User: A glutamate sits midway along a target strand, within reach of a binder's helix and two of its strands. The target is a YbaK/aminoacyl-tRNA synthetase-associated domain-containing protein from Streptosporangiales. How does this 70-residue minibinder meet it?

Target: MKDALTIHRALLERETQHEIVRLPRAVAHADELPRALGLPADRCLVTRVYACDDVHRGRGFLTGVVVAAGERPRTDVVRLGVGARTVRPARADLVNAATEYAAGLVCPLLLPPAMPLLMDQRIIDGLAIDDVVYTATGEPSTALGIRALDLYALSGAKPVHLFGPGPRPPARRMRAEPRHPVG

Starting binder: MSLKEKLKEFAKRFNRVQPPVKSIRFERAPEGGLLIHMVRRFDPDTDAESFESIPPKDLSDEEVQEVLDA

Predicted complex (target, then binder):
Amino acid sequence: MKDALTIHRALLERETQHEIVRLPRAVAHADELPRALGLPADRCLVTRVYACDDVHRGRGFLTGVVVAAGERPRTDVVRLGVGARTVRPARADLVNAATEYAAGLVCPLLLPPAMPLLMDQRIIDGLAIDDVVYTATGEPSTALGIRALDLYALSGAKPVHLFGPGPRPPARRMRAEPRHPVG
Amino acid sequence: MSLKEKLKEFAKRFNRVQPPVKSIRFERAPEGGLLIHMVRRFDPDTDAESFESIPPKDLSDEEVQEVLDA
């Protein structure tokens, strides 16, 4: 089973600044991290795992979805984001076997390369370049602290608008605009 | 910039929005670079232990040794 040591070694190889926290209270699920750390829920990330069928019926696969603690994505958006017919929360034993993390404590790093990983676009749009987020490590007694942009880059996640319509930061549109000088 | 100022910039940059660090201890990382062991106060009644890894591209072996000798 993967744990904080596994993640730490991988981040050392990638020369990525990070923090490993020994939690003052052990957690059974990453949704508990805001309380355990005394941090806002939008600074703590959860990787939820879904069992999906592909559009050709009869073929199953798992998908990870990174969201802020306490939030659950719309399943129809997850379904469309990965091209699935159906989407359901994955059973714990399947998550354990496929990811090698304890279910509920999945880190978005070191997931199987063939496993799709979605990330709520608001995480990327809503954080400054140096903002640190905390997430699970596969074990109940630790958390990983890492810059949100490093987590995004190293995880290989696909950013998706996972929640209903509403105001979105224009950061994606601003990156498209560097081809038109302002001023 | 002195090494002490460089380490303060790393701590400030990475821990900018995090609970205050109560105590610090340094250790040479086995793979190169520096481990910074910390006790953090997450709320009035809660302390947690953590370590931050600074990779070797950001601190030379000589700089790490200077930290450990201080």
């Amino acid at each position: 089973m993967k744990d904080a040591l596994t993640i730490h070694r991988a981040l050392l190889e990638r020369e990525t600044q990070h923090e490993i926290v020994r939690l003052p209270r052990a957690v059974a699920h990453a949704d508990e991290l805001p309380r355990a750390l005394g941090l806002p829920a939008d600074r703590c990330l959860v990787t939820r795992v879904y069992a999906c069928d592909d559009v050709h019926r009869g073929r199953g696969f798992l998908t990870g979805v990174v969201v802020a603690a306490g939030e659950r994505p719309r399943t129809d958006v997850v379904r469309l984001g990965v091209g699935a017919r159906t989407v359901r929360p994955a059973r714990a034993d399947l998550v354990n076997a496929a990811t090698e993390y304890a279910a509920g404590l999945v880190c978005p790093l070191l997931l199987p390369p063939a496993m799709p990983l979605l990330m709520d676009q608001r995480i990327i749009d809503g954080l400054a370049i140096d903002d640190v987020v905390y997430t699970a490590t596969g074990e109940p007694s630790t958390a990983l602290g890492i810059r949100a942009l490093d987590l995004y880059a190293l995880s290989g996640a696909k950013p998706v608008h996972l929640f209903g319509p509403g105001p979105r930061p224009p950061a994606r549109r601003m990156r498209a605009e560097p081809r038109h000088p302002v001023g | 910039m002195s090494l002490k100022e460089k380490l303060k910039e790393f701590a400030k940059r990475f821990n900018r929005v995090q609970p205050p660090v109560k105590s610090i201890r340094f250790e040479r990382a086995p793979e190169g670079g520096l481990l910074i062991h910390m006790v953090r106060r997450f709320d009035p009644d809660t302390d947690a232990e953590s370590f931050e890894s600074i990779p070797p591209k950001d601190l030379s072996d000589e700089e790490v040794q200077e930290v450990l000798d201080a």

Reply: That glutamate is target Glu19. The binder's third strand runs alongside it, making backbone hydrogen bonds to target His18, Ile20 and Arg22. All structures and binding effects here are predicted by computation, and none is measured. Each mutant is compared with the parent, the best design so far.

User: Binder Phe14, in the first helix, rests against target Gln17, His18, Glu19, Val132 and Ile146. What does Phe14Ser do?

Reply: Predicted binding is reduced. The mutant cannot be placed reliably, but serine is probably too small to cover the ring's patch.

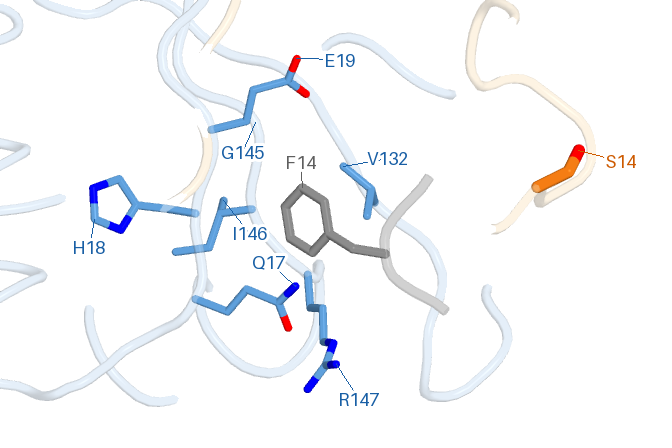
Phe14Ser laid onto the parent's pose, with the old side chain gray, the new one orange and target residues, including Glu19 and Val132, blue. These views use one predicted model apiece and draw its polar contacts as dashes; a bond that most other predictions lack is treated as absent in the text.

User: What about Phe51Trp? This third-strand phenylalanine touches target His8 and Ile20 and pairs with the latter's backbone.

Reply: It brings a large predicted loss, with no dependable pose. The bulkier indole may crowd the paired strands.

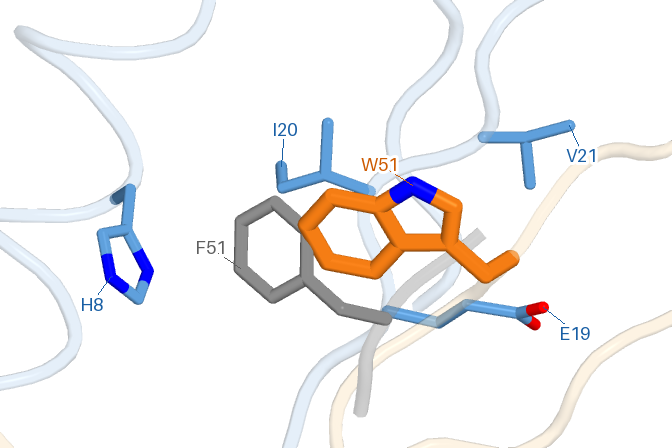
Phe51Trp laid onto the parent's pose, near target His8 and Ile20.

User: Next door, binder Ser50 hydrogen-bonds to target Glu19 and touches Val21. How does Ser50His fare?

Reply: The modelled interaction gets weaker, and the binder's placement is uncertain. A ring may not fit where the small hydroxyl meets the glutamate.

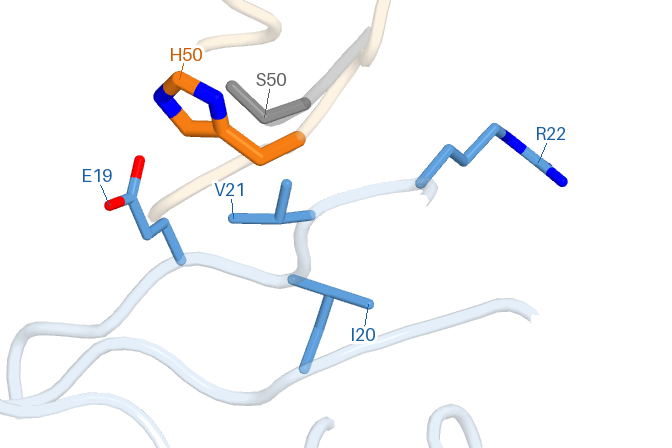
Ser50His beside target Glu19 and Val21.

User: And Phe10Gln? That first-helix phenylalanine only grazes target Gln17.

Reply: The replacement is predicted to be damaging, and no trustworthy pose emerges. So faint a contact doesn't explain this, though the ring might support the binder's own fold.

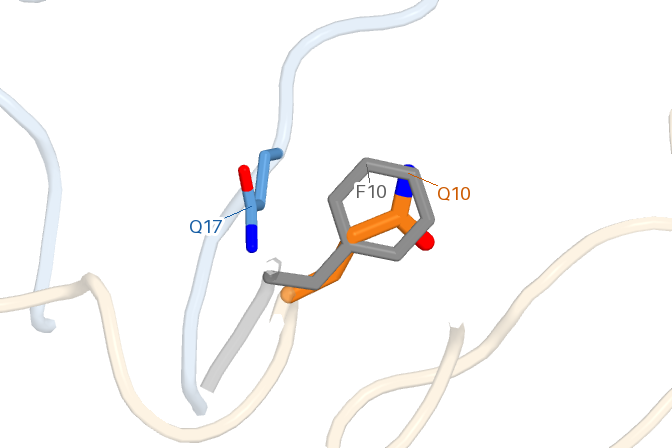
Phe10Gln near target Gln17.

User: In the third strand, binder Glu52 hydrogen-bonds to target Gln17, and binder Ser53 pairs with the backbone of target His18. What comes of Glu52Ile+Ser53Thr?

Reply: Predicted binding is greatly improved, and this mutant becomes the parent. Binder Ile52 lies against target Glu19, while Thr53 keeps the backbone bond and adds packing against target His18. Binder Asp58 gains a hydrogen bond to target Gln17, although binder Phe42 leaves target Val21 and binder Phe51 stops packing against target His8 and Ile20. Both new residues are beta-branched and may steady the strand, but neither can be credited alone.

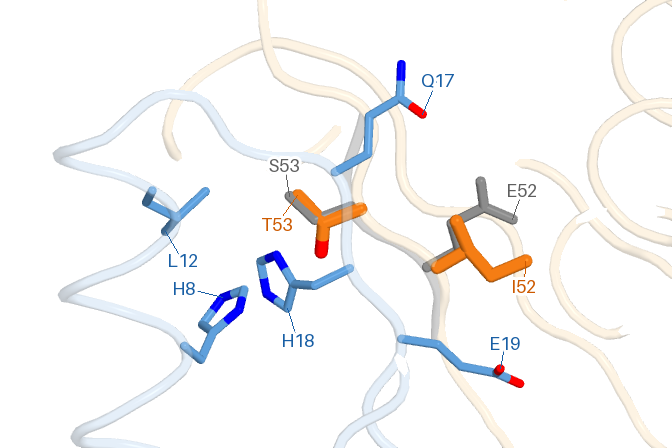
Glu52Ile+Ser53Thr with target Gln17, His18 and Glu19.

User: Does Asp58Tyr matter, given that loop aspartate's hydrogen bond to target Gln17?

Reply: It is predicted to be tolerated, with no advantage, so Asp58 stays. Tyrosine leans on the same glutamine, perhaps making up for the bond.

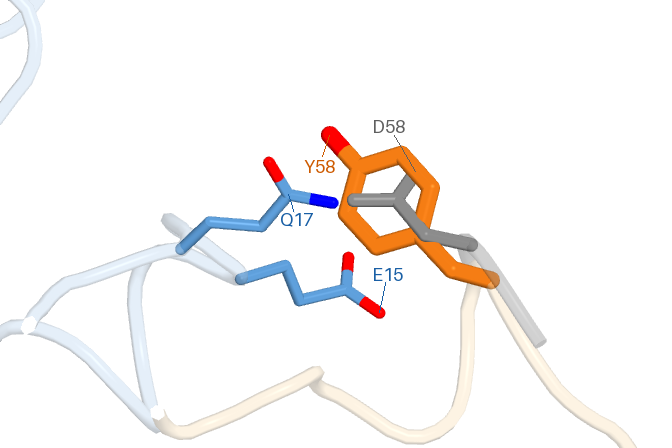
Asp58Tyr near target Glu15 and Gln17.

User: Binder Phe51 now has only its backbone bond to target Ile20. What happens with Phe51Val?

Reply: There is a predicted gain, and Val51 is carried forward. The backbone bond remains, while binder Glu31 loses contact with target Leu12 and binder Glu49 loses its salt bridge to target Arg22. No new contact explains the gain. A compact, strand-favoring side chain may fit better, consistent with the tryptophan result.

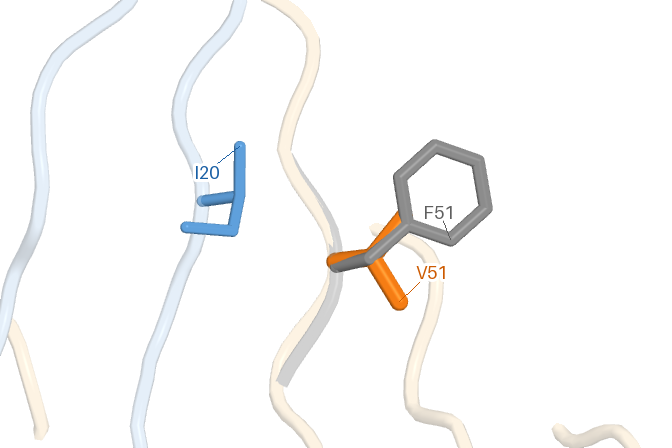
Phe51Val opposite target Ile20.

User: How about Ile52His, where the isoleucine lies against target Glu19?

Reply: Predicted binding is reduced, so Ile52 remains. Histidine hydrogen-bonds to target Gln17 and touches His18 and Glu19. Binder Arg40 also gains a salt bridge to target Glu19, and binder Ile54 meets target Gln17. These additions don't account for the loss; isoleucine's preference for strands may matter more.

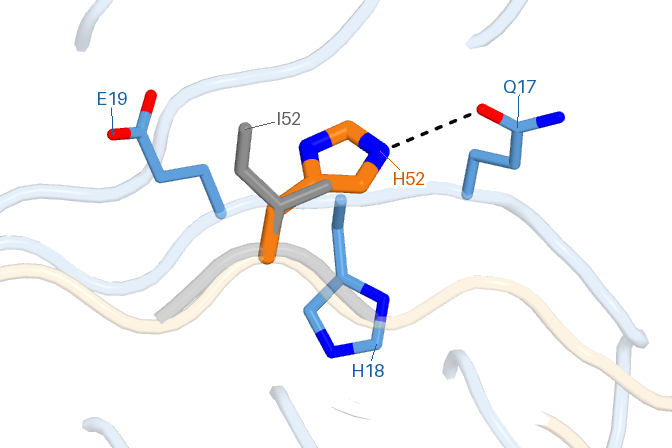
Ile52His alongside target Gln17, His18 and Glu19.

User: Binder Asn15, in the loop after the first helix, touches target Tyr134. What does Asn15Ser do?

Reply: The modelled interaction gets stronger, and Ser15 joins the parent. It hydrogen-bonds to target Glu19. Binder Phe14 now reaches target Arg147, and binder Arg16 bonds to the backbone of target Asp130 and rests on Val132. The smaller residue plausibly lets the loop settle closer.

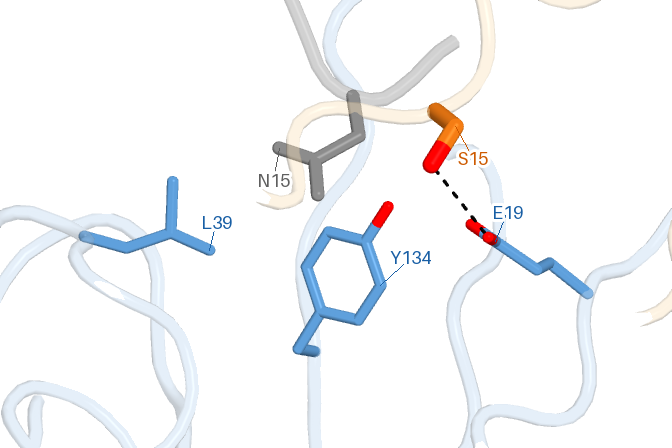
Asn15Ser among target Glu19, Leu39 and Tyr134.

User: Consider Ile52Asp+Pro55Arg. The isoleucine contacts target Glu19, and the loop proline lies over target Glu15, Thr16 and Gln17.

Reply: The pair is predicted to be severely damaging and is dropped. The binder adopts a different pose, with its Asp52 forming a salt bridge to target Lys158 and touching Pro159, and its Arg55 making a backbone hydrogen bond with target Asp125. Repulsion from target Glu19 or loss of the proline's packing could be responsible, but the effects cannot be separated.

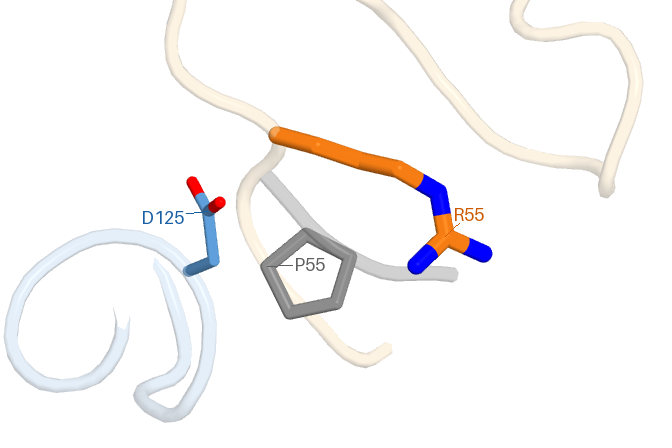
Pro55Arg near target Asp125, with the parent laid onto the new pose.

User: Binder Ala48, in the third strand, touches target Pro24. What about Ala48Ile?

Reply: Predicted binding is essentially unchanged, and alanine stays. Isoleucine reaches both target Val21 and Pro24, but binder Val17 leaves that valine and binder Gln18 loses its backbone bond to target Leu37. The changes may cancel.

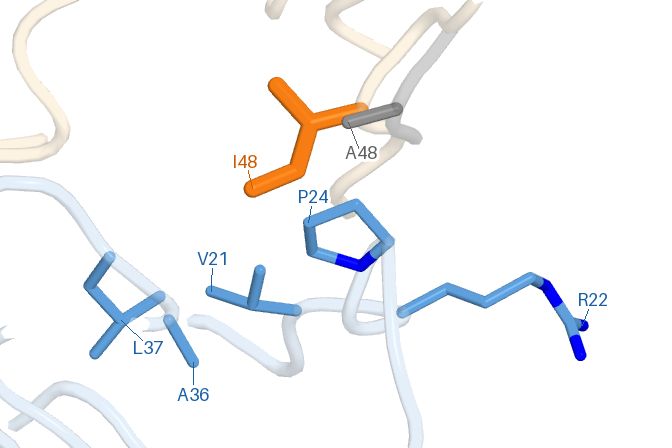
Ala48Ile with target Val21, Pro24 and Leu37.

User: And Glu49Thr, where the glutamate pairs with the backbone of target Arg22?

Reply: The modelled interaction holds about steady, so the parent stands. Threonine makes the same bond, suggesting that the backbone does the work here.

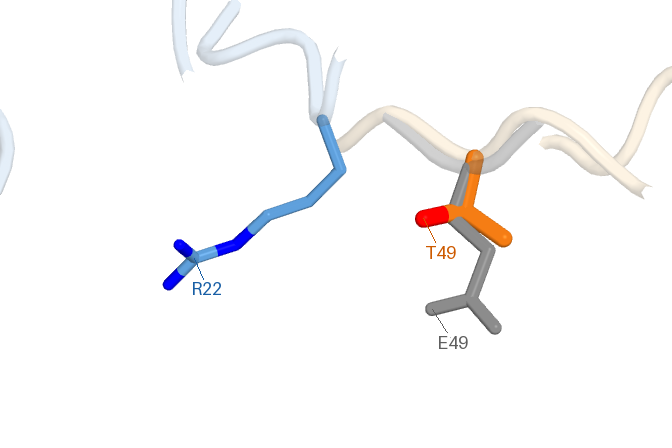
Glu49Thr opposite target Arg22.

User: Binder Phe14 now covers target Gln17, His18, Glu19, Val132 and Arg147. How does Phe14Arg compare?

Reply: It gives a predicted loss and is not kept. Arginine touches target Val132 and forms a salt bridge with Glu19, while binder Phe42 and Asp58 gain packing against target Leu37 and Gln17, respectively. However, binder Ser15 loses its bond to target Glu19, and binder Arg16 lets go of target Asp130 and Val132. As with serine, a polar side chain seems a poor substitute for the ring.

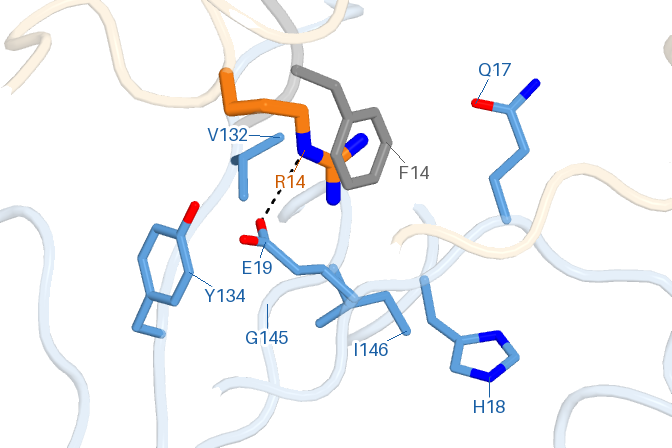
Phe14Arg amid target Gln17, Glu19 and Val132.

User: In the binder's loop, Gln18 bonds backbone to backbone with target Leu37 and touches Gly38. What follows from Gln18Lys?

Reply: Predicted binding is about the same, and glutamine is retained. Lysine trades those contacts for target Leu39. Binder Phe42 meets target Leu37, while binder Val17 leaves target Val21, apparently an even exchange.

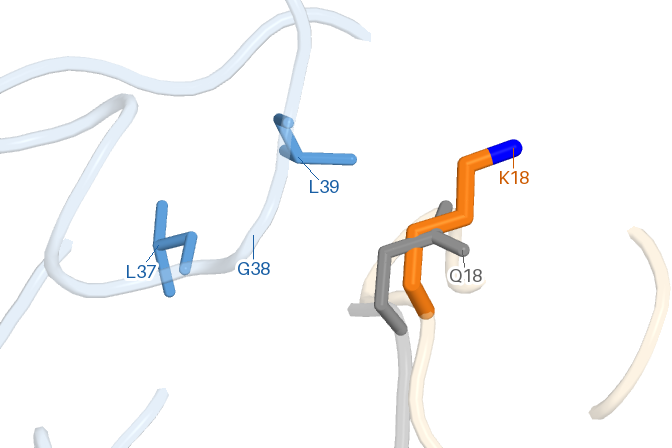
Gln18Lys by target Leu37, Gly38 and Leu39.

User: What of Arg40Leu? This second-strand arginine now just brushes target Glu19.

Reply: It is predicted to be tolerated, without a gain, so Arg40 stays. Leucine makes no lasting target contact. Binder Phe42 picks up target Leu37 as binder Gln18 loses its bond there, and binder Val17 and Ser50 slip off target Val21. The arginine probably contributes little in this parent.

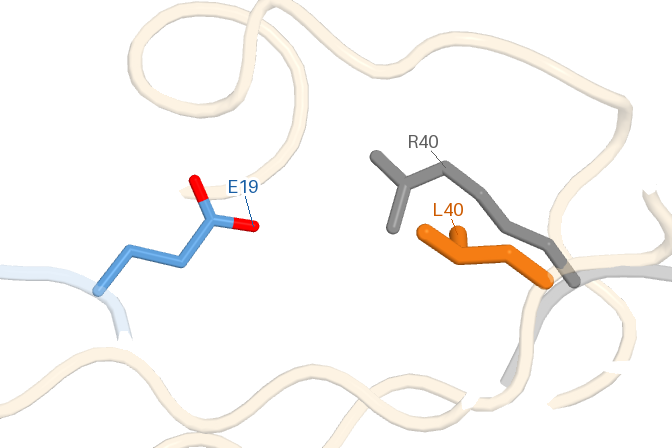
Arg40Leu with target Glu19.

User: Which design comes out best overall?

Reply: The one carrying Asn15Ser+Phe51Val+Glu52Ile+Ser53Thr, a large predicted gain over the start.

Its sequence: MSLKEKLKEFAKRFSRVQPPVKSIRFERAPEGGLLIHMVRRFDPDTDAESVITIPPKDLSDEEVQEVLDA

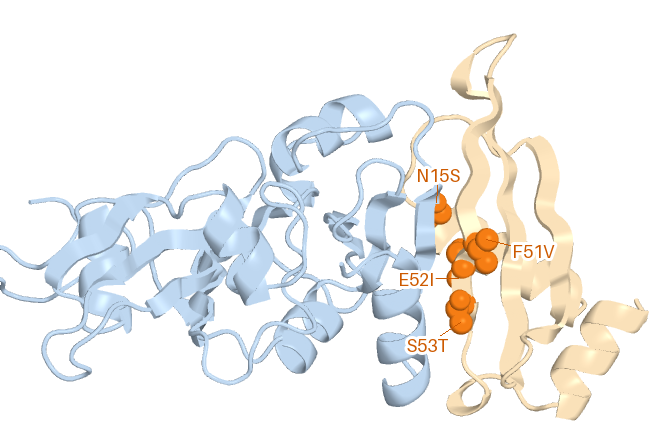
The final complex, with the target pale blue, the binder pale orange and side chains that differ from the start as orange spheres.

User: What does this target want from a binder?

Reply: The predictions favor a strand whose positions 49, 51 and 53 pair with the backbone of target Arg22, Ile20 and His18. Compact, beta-branched residues suit it: Val51, and Ile52 together with Thr53. Around target Glu19, they favor small hydrogen-bonding side chains at binder positions 15 and 50 and a phenylalanine at 14, with binder Arg16 reaching target Asp130 and Val132. Binder Phe10 appears worth keeping despite its minimal contact, while positions 18, 40, 48, 49 and 58 each tolerate the one replacement tried.

The predictions argue against bulky rings at binder positions 50 and 51, serine or arginine at 14, histidine at 52, and aspartate at 52 combined with arginine at 55. They also caution against giving up nonpolar packing for a salt bridge to target Glu19.